Edits to a Minibinder Against Priestia Diguanylate Cyclase

The target is a diguanylate cyclase from Priestia.

Target sequence: MINSWKSSGNTHGKKKSRFLLFDIDYFKAYNDTYGHIQGDECLKEVANIAKIAVFDESAFVARYGGEEFGILLPRANQYEAIKMAEAIRQQVEQRGIIHQASEVFKCVTISVGIMTVVPFENIQPISILHQADQALYEAKRRGRNRISVYSHHKEADSNV

Starting binder, the first baseline: DNSDFVEVGLTDSEVVVDGLRITRRRRVFEFRLDGHLIRVTVITIIISDDATGEVLVISRFVDIRPIAPSDRPLDRREIMGRVVLLLLYL

The two are predicted to dock like this:
């Protein structure tokens, strides 16, 4: 947990950013049920929802094949990131894309992991990836179709 | 088999429609990971008031795709992590 000095007024180049990692719930089962053409259309629809939601937010919407995509929110606080992730999650669910093989929801849903990215000299790609993956895994473990924020506290309490 | 990012393309365009200045910048980067050549295309769209210069909209989109294969496994998570780092420093 970082209770950093946010009262400093002039640290423009060191403000925190938020990275959101999205995954479509039960997407392998979706493709197995409906085929890859329909799966590609589902991916397009989810990606478009995300693009519209972050329009005019100076966000980067990054997509790398399959069911995964990410959003980088420059200089966003945690509340703003959660609000954005929840808006996207709700809009995907509200679209009501039928998913007969979804174990819980009967429509396409997403799970989202949120992590804080702070510019440091020693930030490694693998560290960003692991933290985002841990948050995403936690959202899935808690039942999917939800958001989880990465917490350093749990890693600090792990047994050695 | 691995390399840093290299910017390989830059294209700018601009139109003015109904008092709005719409600019589009396309930047293309490439890097190697485990022998795969990966292309990252970053598109920035800015809509501004042509008369005042006031920025009204900024939208950014990033497309990531392998463009030359390798015999080694493709680590999608590592690719995304490296792209996030690129975007932080653009």
């Amino acid at each position: 947990m970082i209770n950093s000095w946010k009262s400093s007024g002039n640290t423009h180049g060191k403000k925190k950013s938020r990275f959101l990692l999205f995954d479509i719930d039960y997407f392998k089962a979706y493709n197995d049920t409906y085929g890859h053409i329909q799966g590609d259309e589902c991916l397009k629809e989810v990606a478009n929802i995300a693009k519209i939601a972050v329009f005019d937010e100076s966000a980067f919407v990054a997509r790398y094949g399959g069911e995964e995509f990410g959003i980088l929110l420059p200089r966003a606080n945690q509340y703003e990131a959660i609000k954005m992730a929840e808006a996207i999650r709700q809009q995907v669910e509200q679209r009501g894309i039928i998913h007969q093989a979804s174990e819980v929801f009967k429509c396409v849903t997403i799970s989202v992991g949120i992590m804080t990215v702070v510019p440091f000299e020693n930030i490694q790609p693998i560290s960003i990836l692991h933290q985002a993956d841990q948050a995403l895994y936690e959202a899935k473990r808690r039942g999917r179709n939800r958001i989880s924020v990465y917490s350093h506290h749990k890693e600090a309490d792990s047994n050695v | 088999d691995n390399s840093d990012f290299v910017e390989v393309g830059l294209t700018d365009s601009e139109v003015v429609v109904d008092g709005l200045r719409i600019t589009r910048r396309r930047r293309v980067f490439e890097f190697r990971l485990d022998g795969h050549l990966i292309r990252v295309t970053v598109i920035t769209i800015i809509i501004s008031d042509d008369a005042t210069g006031e920025v009204l909209v900024i939208s950014r989109f990033v497309d990531i795709r392998p463009i030359a294969p390798s015999d080694r496994p493709l680590d999608r998570r590592e690719i995304m992590g490296r792209v996030v780092l690129l975007l932080l420093y653009l």

All structures here, and all gains, losses and ties in binding, are computed rather than measured.

Mutant 1. Problem: Assess whether R60->K is likely to gain or lose affinity for the target. Solution: Likely neither; predicted affinity holds. On binder strand 4, R60 lies against target F60 and hydrogen-bonds to the backbone of target S58. Lysine gives up that bond but keeps the F60 contact and the backbone pairing with target V61, which suggests the S58 bond is dispensable. The baseline stays.

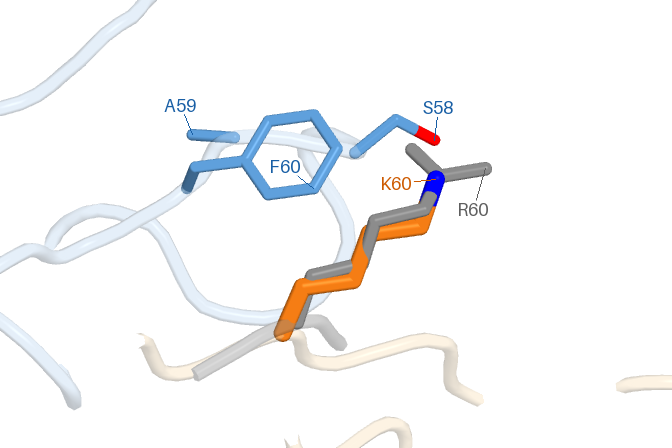
R60->K beside target S58, A59 and F60, with the old side chain gray, the new one orange and target residues blue. Here and below, any dashes link polar atoms that lie close in one sampled model; the discussion ignores those that don't recur across predictions.

Mutant 2. Problem: Will Y89->I let the binder engage the target more strongly? Solution: No, it is predicted to engage about as strongly. Y89, at the end of binder helix 1, only grazes target P119 and F120, and isoleucine makes no lasting contact. The aromatic ring apparently contributes little, and the edit is not kept.

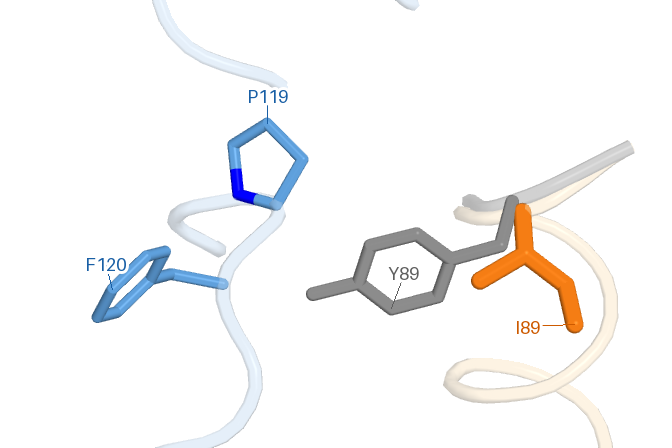
Y89->I with target P119 and F120.

Mutant 3. Problem: Suppose V57->R is introduced into the binder. What happens to its binding? Solution: It is predicted to improve. On strand 4, arginine touches target F55 just as valine does. Elsewhere, binder I64 gains a backbone hydrogen bond with target G65 and binder E78 meets target P125, while binder S59, L85 and L88 lose touch with target F55, I123 and V117, respectively. A long, positive side chain may suit the nearby target loop, which carries acidic D56 and E57, though the contacts do not establish this. The mutant becomes the baseline.

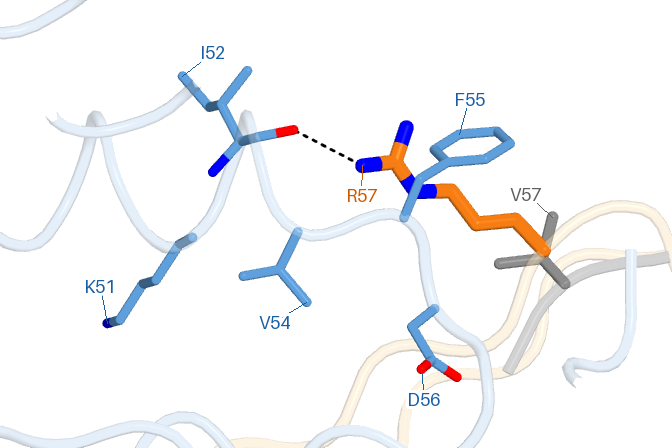
V57->R with target K51, I52, V54, F55 and D56.

Mutant 4. Problem: Does I58->V compromise binding relative to the baseline? Solution: No, its predicted binding matches the baseline's. This strand 4 residue rests against target E57 in both versions. Valine is one carbon smaller but has the same strand-friendly branching near the backbone, which may be all that is needed. The baseline keeps I58.

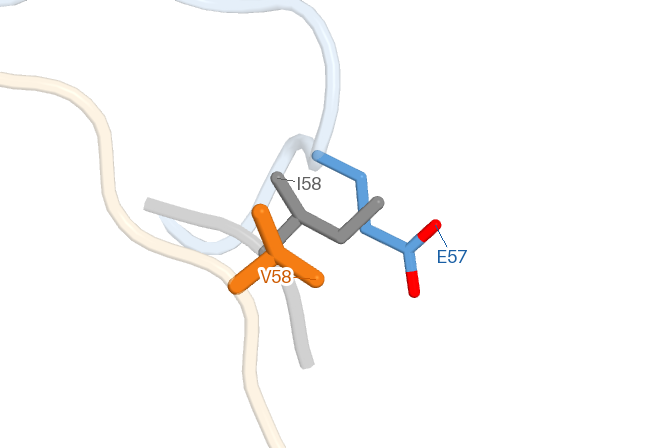
I58->V next to target E57.

Mutant 5. Problem: Is R77->Q + R82->L likely to gain or lose affinity? Solution: It is predicted to lose a great deal. In the baseline helix, R77 forms salt bridges with target E68 and D133 and leans on target L129, while R82 touches target P125. The edits remove two positive charges, which might matter beside the acidic patch. However, the mutant cannot be placed reliably on the target, so its contacts are unknown and neither edit can be singled out. Both are dropped.

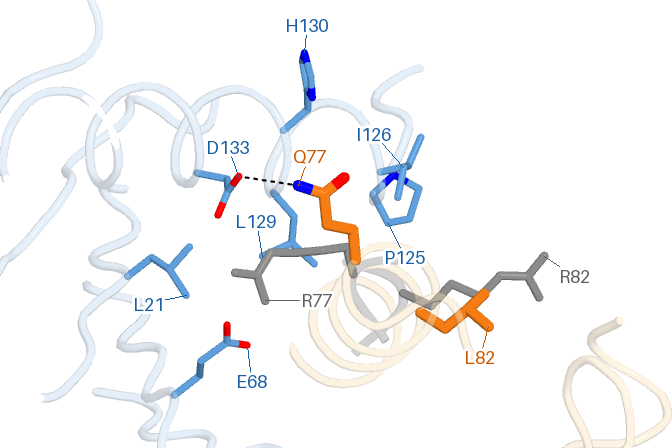
R77->Q + R82->L with target residues including E68, P125, L129 and D133.

Mutant 6. Problem: Will I58->V + L85->Y let the binder hold the target more strongly? Solution: No, less strongly, by prediction. Helix residue L85 sits against target P125 and I128, whereas tyrosine keeps only P125. On the strand, V58 merely brushes target F55 and E57, and binder E78 also leaves target P125. Since I58->V alone is neutral on this baseline, tyrosine is the likelier cause, perhaps because its flat ring fits beside I128 less well than a branched leucine. The baseline stands.

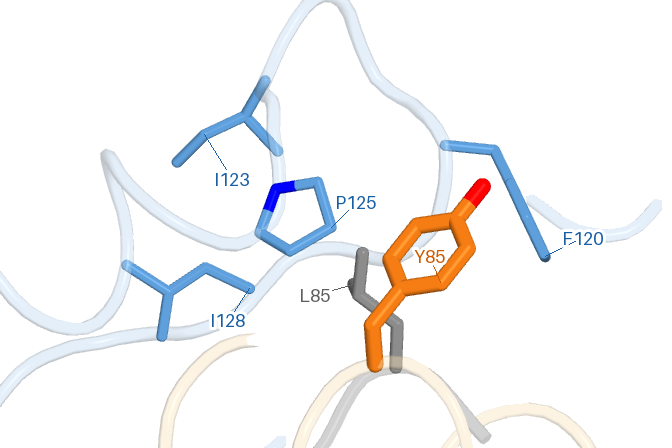
L85->Y with target F120, I123, P125 and I128.

Mutant 7. Problem: Suppose the binder carries R65->G. How does its binding respond? Solution: It is expected to weaken. R65 on strand 4 hardly reaches target Y64, and glycine has no stable contact. The neighboring binder I64 loses its backbone hydrogen bond with target G65, although binder I67 and L88 pick up contacts with target Y64 and V117. Glycine is flexible and a poor strand former, so it plausibly loosens the pairing between the chains. R65 is retained.

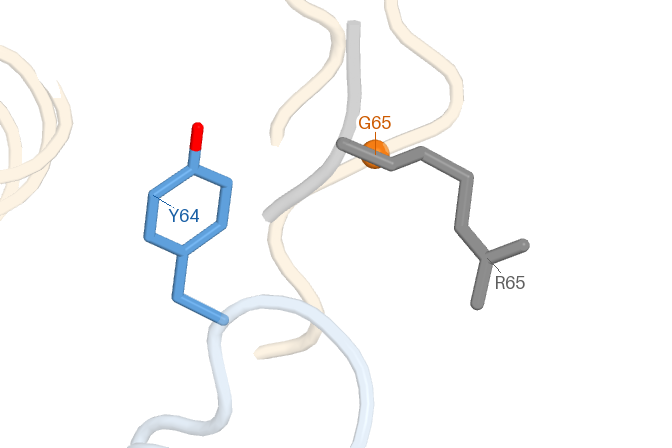
R65->G near target Y64.

Mutant 8. Problem: Does I64->L compromise binding compared with the baseline? Solution: Yes, predicted binding suffers severely. I64 on strand 4 lies against target Y64 and makes backbone hydrogen bonds with target R63 and G65. Leucine keeps all of these and adds contact with R63, while binder E78 parts from target P125. These contacts do not explain so large a loss. One possibility is that isoleucine, branched at its beta carbon, holds the strand in shape better. I64 stays.

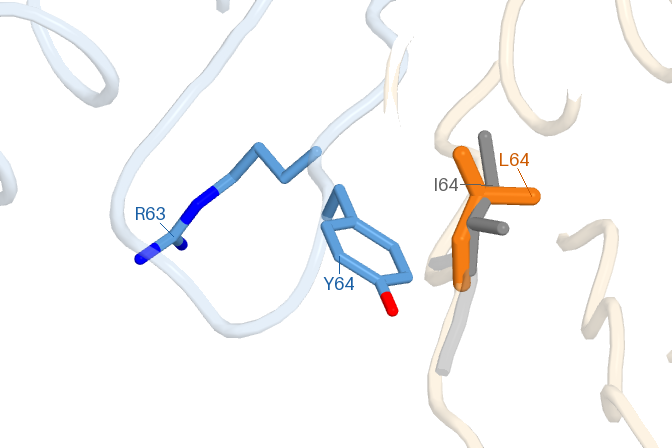
I64->L beside target R63 and Y64.

Mutant 9. Problem: Assess whether affinity is likely to rise or fall with I58->L + V62->L. Solution: It is predicted to fall sharply. On the baseline's strand 4, I58 touches target E57, while V62 nestles against target F60 and A62 and pairs its backbone with target V61 and R63. No trustworthy bound arrangement emerges for the mutant. Leucine may crowd the space at binder position 62, and both edits remove beta branching, but their effects cannot be separated. Neither is kept.

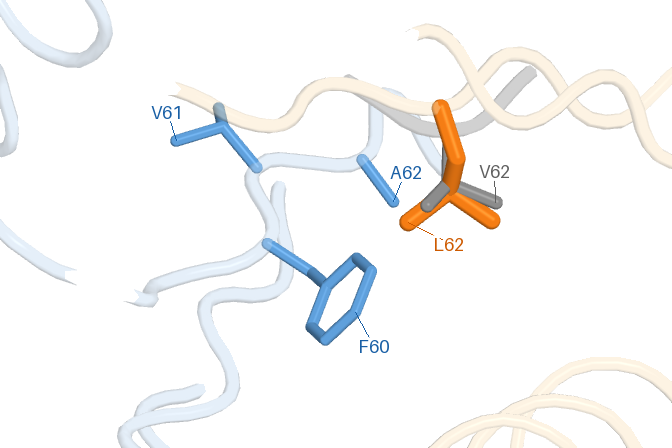
V62->L with target F60, V61 and A62.

Mutant 10. Problem: Will R60->K + I79->V let the binder engage the target more strongly? Solution: Yes, stronger binding is predicted. On strand 4, lysine loses the hydrogen bond that R60 makes in this baseline to the backbone of target E57, but stays against target F60 and paired with target V61. In the helix, V79 touches target Y64 as I79 does. The neutral result of R60->K on the starting binder hints that the smaller valine or the combination helps, but I79->V is never tested alone and the contacts show no clear cause. Both edits join V57->R in the new baseline.

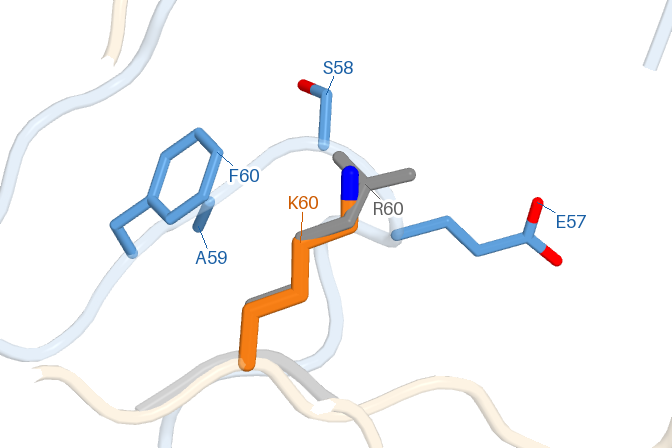
R60->K with target E57, S58, A59 and F60.

Mutant 11. Problem: Suppose R77->N + L90->V is introduced. What happens to binding? Solution: It weakens in the prediction. In the helix, the short, neutral N77 still touches target L129 and hydrogen-bonds to target D133, but the salt bridges to target E68 and D133 are gone. At the binder's tail, valine loses L90's faint contact with target F60. Binder R57 also loses a hydrogen bond that it makes in this baseline to the backbone of target V54, and binder F61 separates from target V61. Position 77 seems the likelier source, given its closer involvement, but neither edit is isolated. The baseline is unchanged.

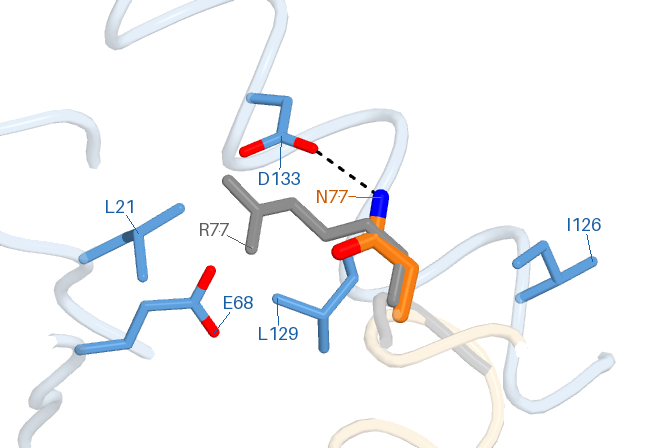
R77->N with target L21, E68, I126, L129 and D133.

Mutant 12. Problem: Does R76->W leave binding weaker than the baseline's? Solution: Yes, much weaker, as modelled. Helix residue R76 lies along target Y64, hydrogen-bonds to its backbone and forms a salt bridge with target E68. Tryptophan preserves only the packing. Binder L85 gains target I123, but binder R57, I58 and F61 lose their links to target V54, E57 and V61. A rigid, uncharged ring seems a poor substitute for arginine's polar tip, and its bulk may shift the binder. R76 remains.

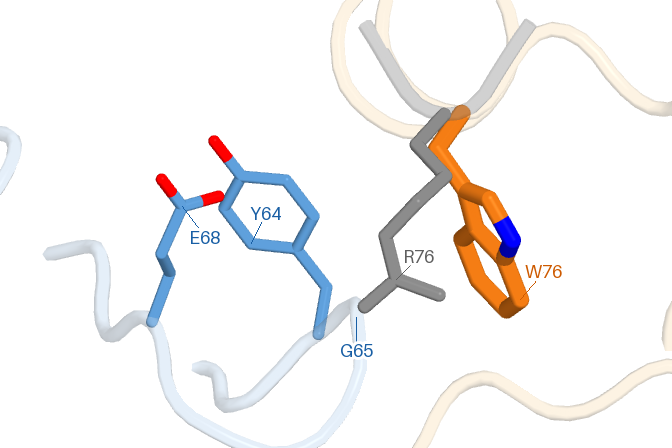
R76->W beside target Y64, G65 and E68.

Mutant 13. Problem: Assess whether the L87->F mutant is likely to gain or lose affinity. Solution: A large loss is predicted. L87 in the helix fits against target F60 and L72. Phenylalanine keeps F60 and adds a backbone hydrogen bond to target N3, but loses L72. Binder M80 gains target A62, while binder V42 leaves target F60 and binder R57 loses its bond to target V54. The site is hydrophobic, yet the ring is probably too broad to sit as leucine does. The edit is set aside.

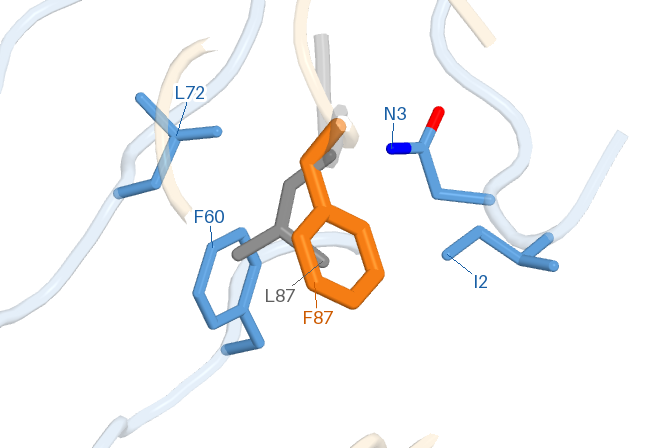
L87->F with target I2, N3, F60 and L72.

Mutant 14. Problem: Will L85->R strengthen the binder's hold on the target? Solution: No, the hold is predicted to weaken. From the helix, arginine keeps the contact with target P125 and hydrogen-bonds to the backbone of target I123, but gives up target I128. The bond from binder R57 to target V54 also disappears. Tyrosine here loses I128 too, suggesting that leucine's nonpolar fit is worth more than an added polar bond. L85 stays.

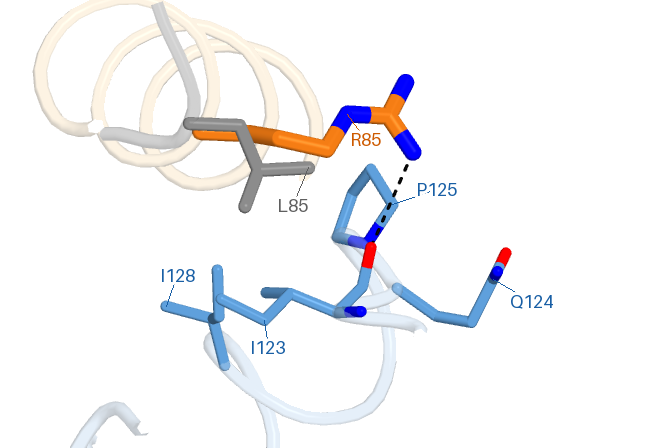
L85->R with target I123, Q124, P125 and I128.

Mutant 15. Problem: Suppose R77->H is made. What becomes of binding? Solution: Little change is predicted. Histidine at this helix position loses both salt bridges yet stays against target L129 and D133. Binder V42 and R57 also lose their links to target F60 and V54. The salt bridges therefore appear dispensable, and their loss alone is unlikely to explain the mutants carrying Q77 or N77. Covering this patch may matter more than charge. The baseline keeps R77.

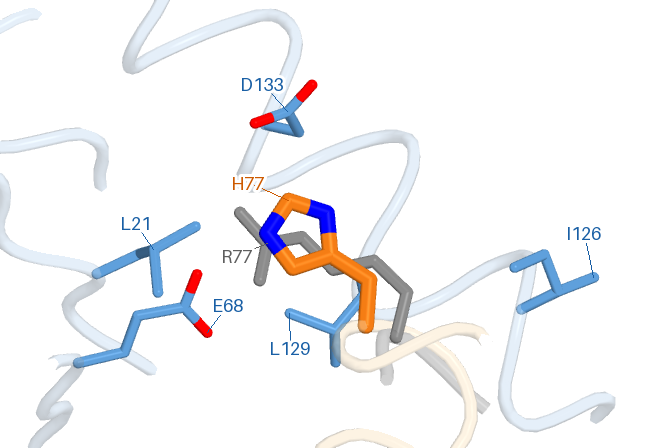
R77->H with target L21, E68, I126, L129 and D133.

Mutant 16. Problem: Does V62->M + R76->S compromise binding relative to the baseline? Solution: Yes, the predicted loss is large. Methionine puts a long side chain where the compact strand residue V62 meets target F60 and A62. Serine in the helix lacks the reach and charge that R76 brings to target Y64 and E68. Either could be costly, but the modelled complex is too uncertain to show new contacts, and neither edit is tested alone. Both are discarded.

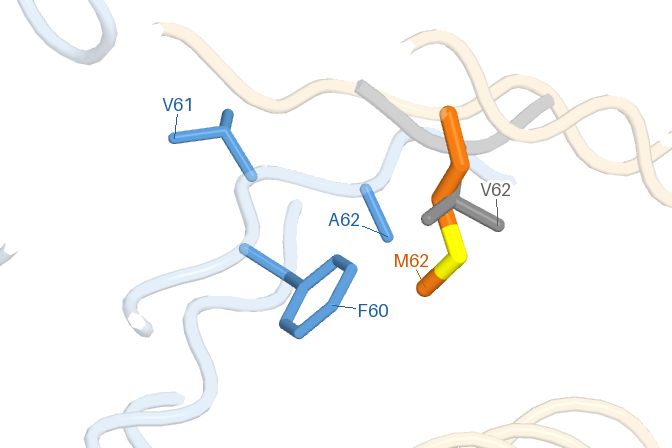
V62->M beside target F60, V61 and A62.

Mutant 17. Problem: Is M80->F + R82->G likely to raise or lower affinity? Solution: It lowers the computed affinity. Helix residue M80 touches target F19 and L129, and phenylalanine extends this to target A62, Y64 and F69. Glycine trades R82's contact with target P125 for glancing ones with target I2, W5 and P125. Binder L85 and Y89 gain target W5, while binder R77 loses its salt bridge to target E68. Wider contact need not mean a better fit: the ring may crowd the interface, or glycine may destabilize the helix. The pair cannot distinguish these, and the baseline stands.

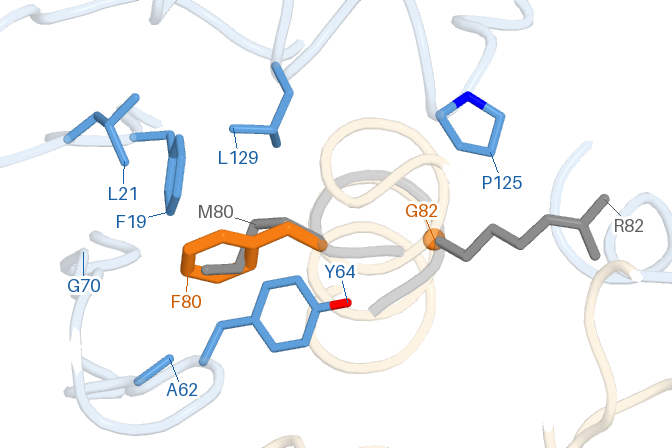
M80->F + R82->G with target residues including F19, A62, Y64, P125 and L129.

Mutant 18. Problem: Will L87->Y let the binder engage the target more strongly? Solution: No, far less strongly, according to the prediction. Tyrosine at this helix position retains target F60 and L72, and also touches target S58 and hydrogen-bonds to its backbone. Binder R77 gains target L21, but binder V42, R57 and V84 lose their links to target F60, V54 and I128. Both aromatic replacements fare badly whether or not L72 is kept, so bulk that displaces other contacts is the more plausible shared cause. L87 stays.

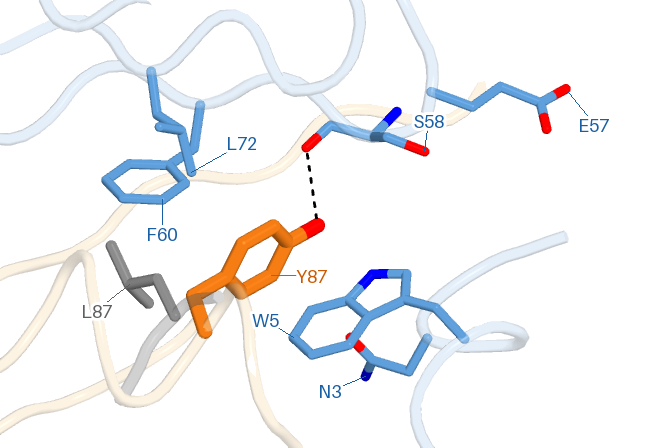
L87->Y with target residues including S58, F60 and L72.

The best design overall is mutant 10, which carries V57->R + R60->K + I79->V. It is predicted to bind far better than the starting binder, and its interface is modelled with confidence.

Final sequence: DNSDFVEVGLTDSEVVVDGLRITRRRRVFEFRLDGHLIRVTVITIIISDDATGEVLRISKFVDIRPIAPSDRPLDRREVMGRVVLLLLYL

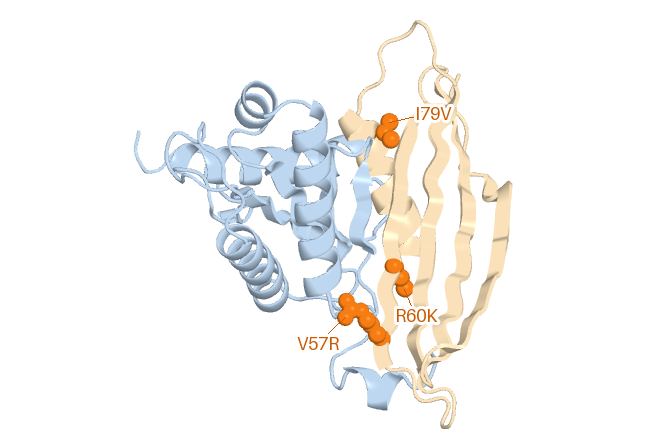
The whole final complex, with the target pale blue, the binder pale orange and the side chains that differ from the start as orange spheres.

The predictions favor a binder whose strand 4 pairs, through the backbones of K60, V62 and I64, with target V61, R63 and G65. They prefer isoleucine to leucine at binder position 64 and disfavor glycine at 65. Compact valine is the safer choice at 62, although its replacements appear only in paired edits. Arginine is preferred to valine at 57, where it ends up hydrogen-bonded to the backbones of target K51 and V54. Binder position 60 accepts lysine or arginine, and 58 accepts isoleucine or valine.

On the helix, the predictions favor nonaromatic hydrophobic side chains: V79 against target Y64, and M80, V84, L85, L87 and L88 over the surface formed by target F19, F60, L72, P125, I128 and L129. Binder position 76 does best with arginine reaching target Y64 and E68, while 77 takes arginine or histidine against target L129 and D133. The changes to avoid are aromatic rings at binder position 87, tyrosine or arginine at 85, and tryptophan at 76, even when they bring new contacts.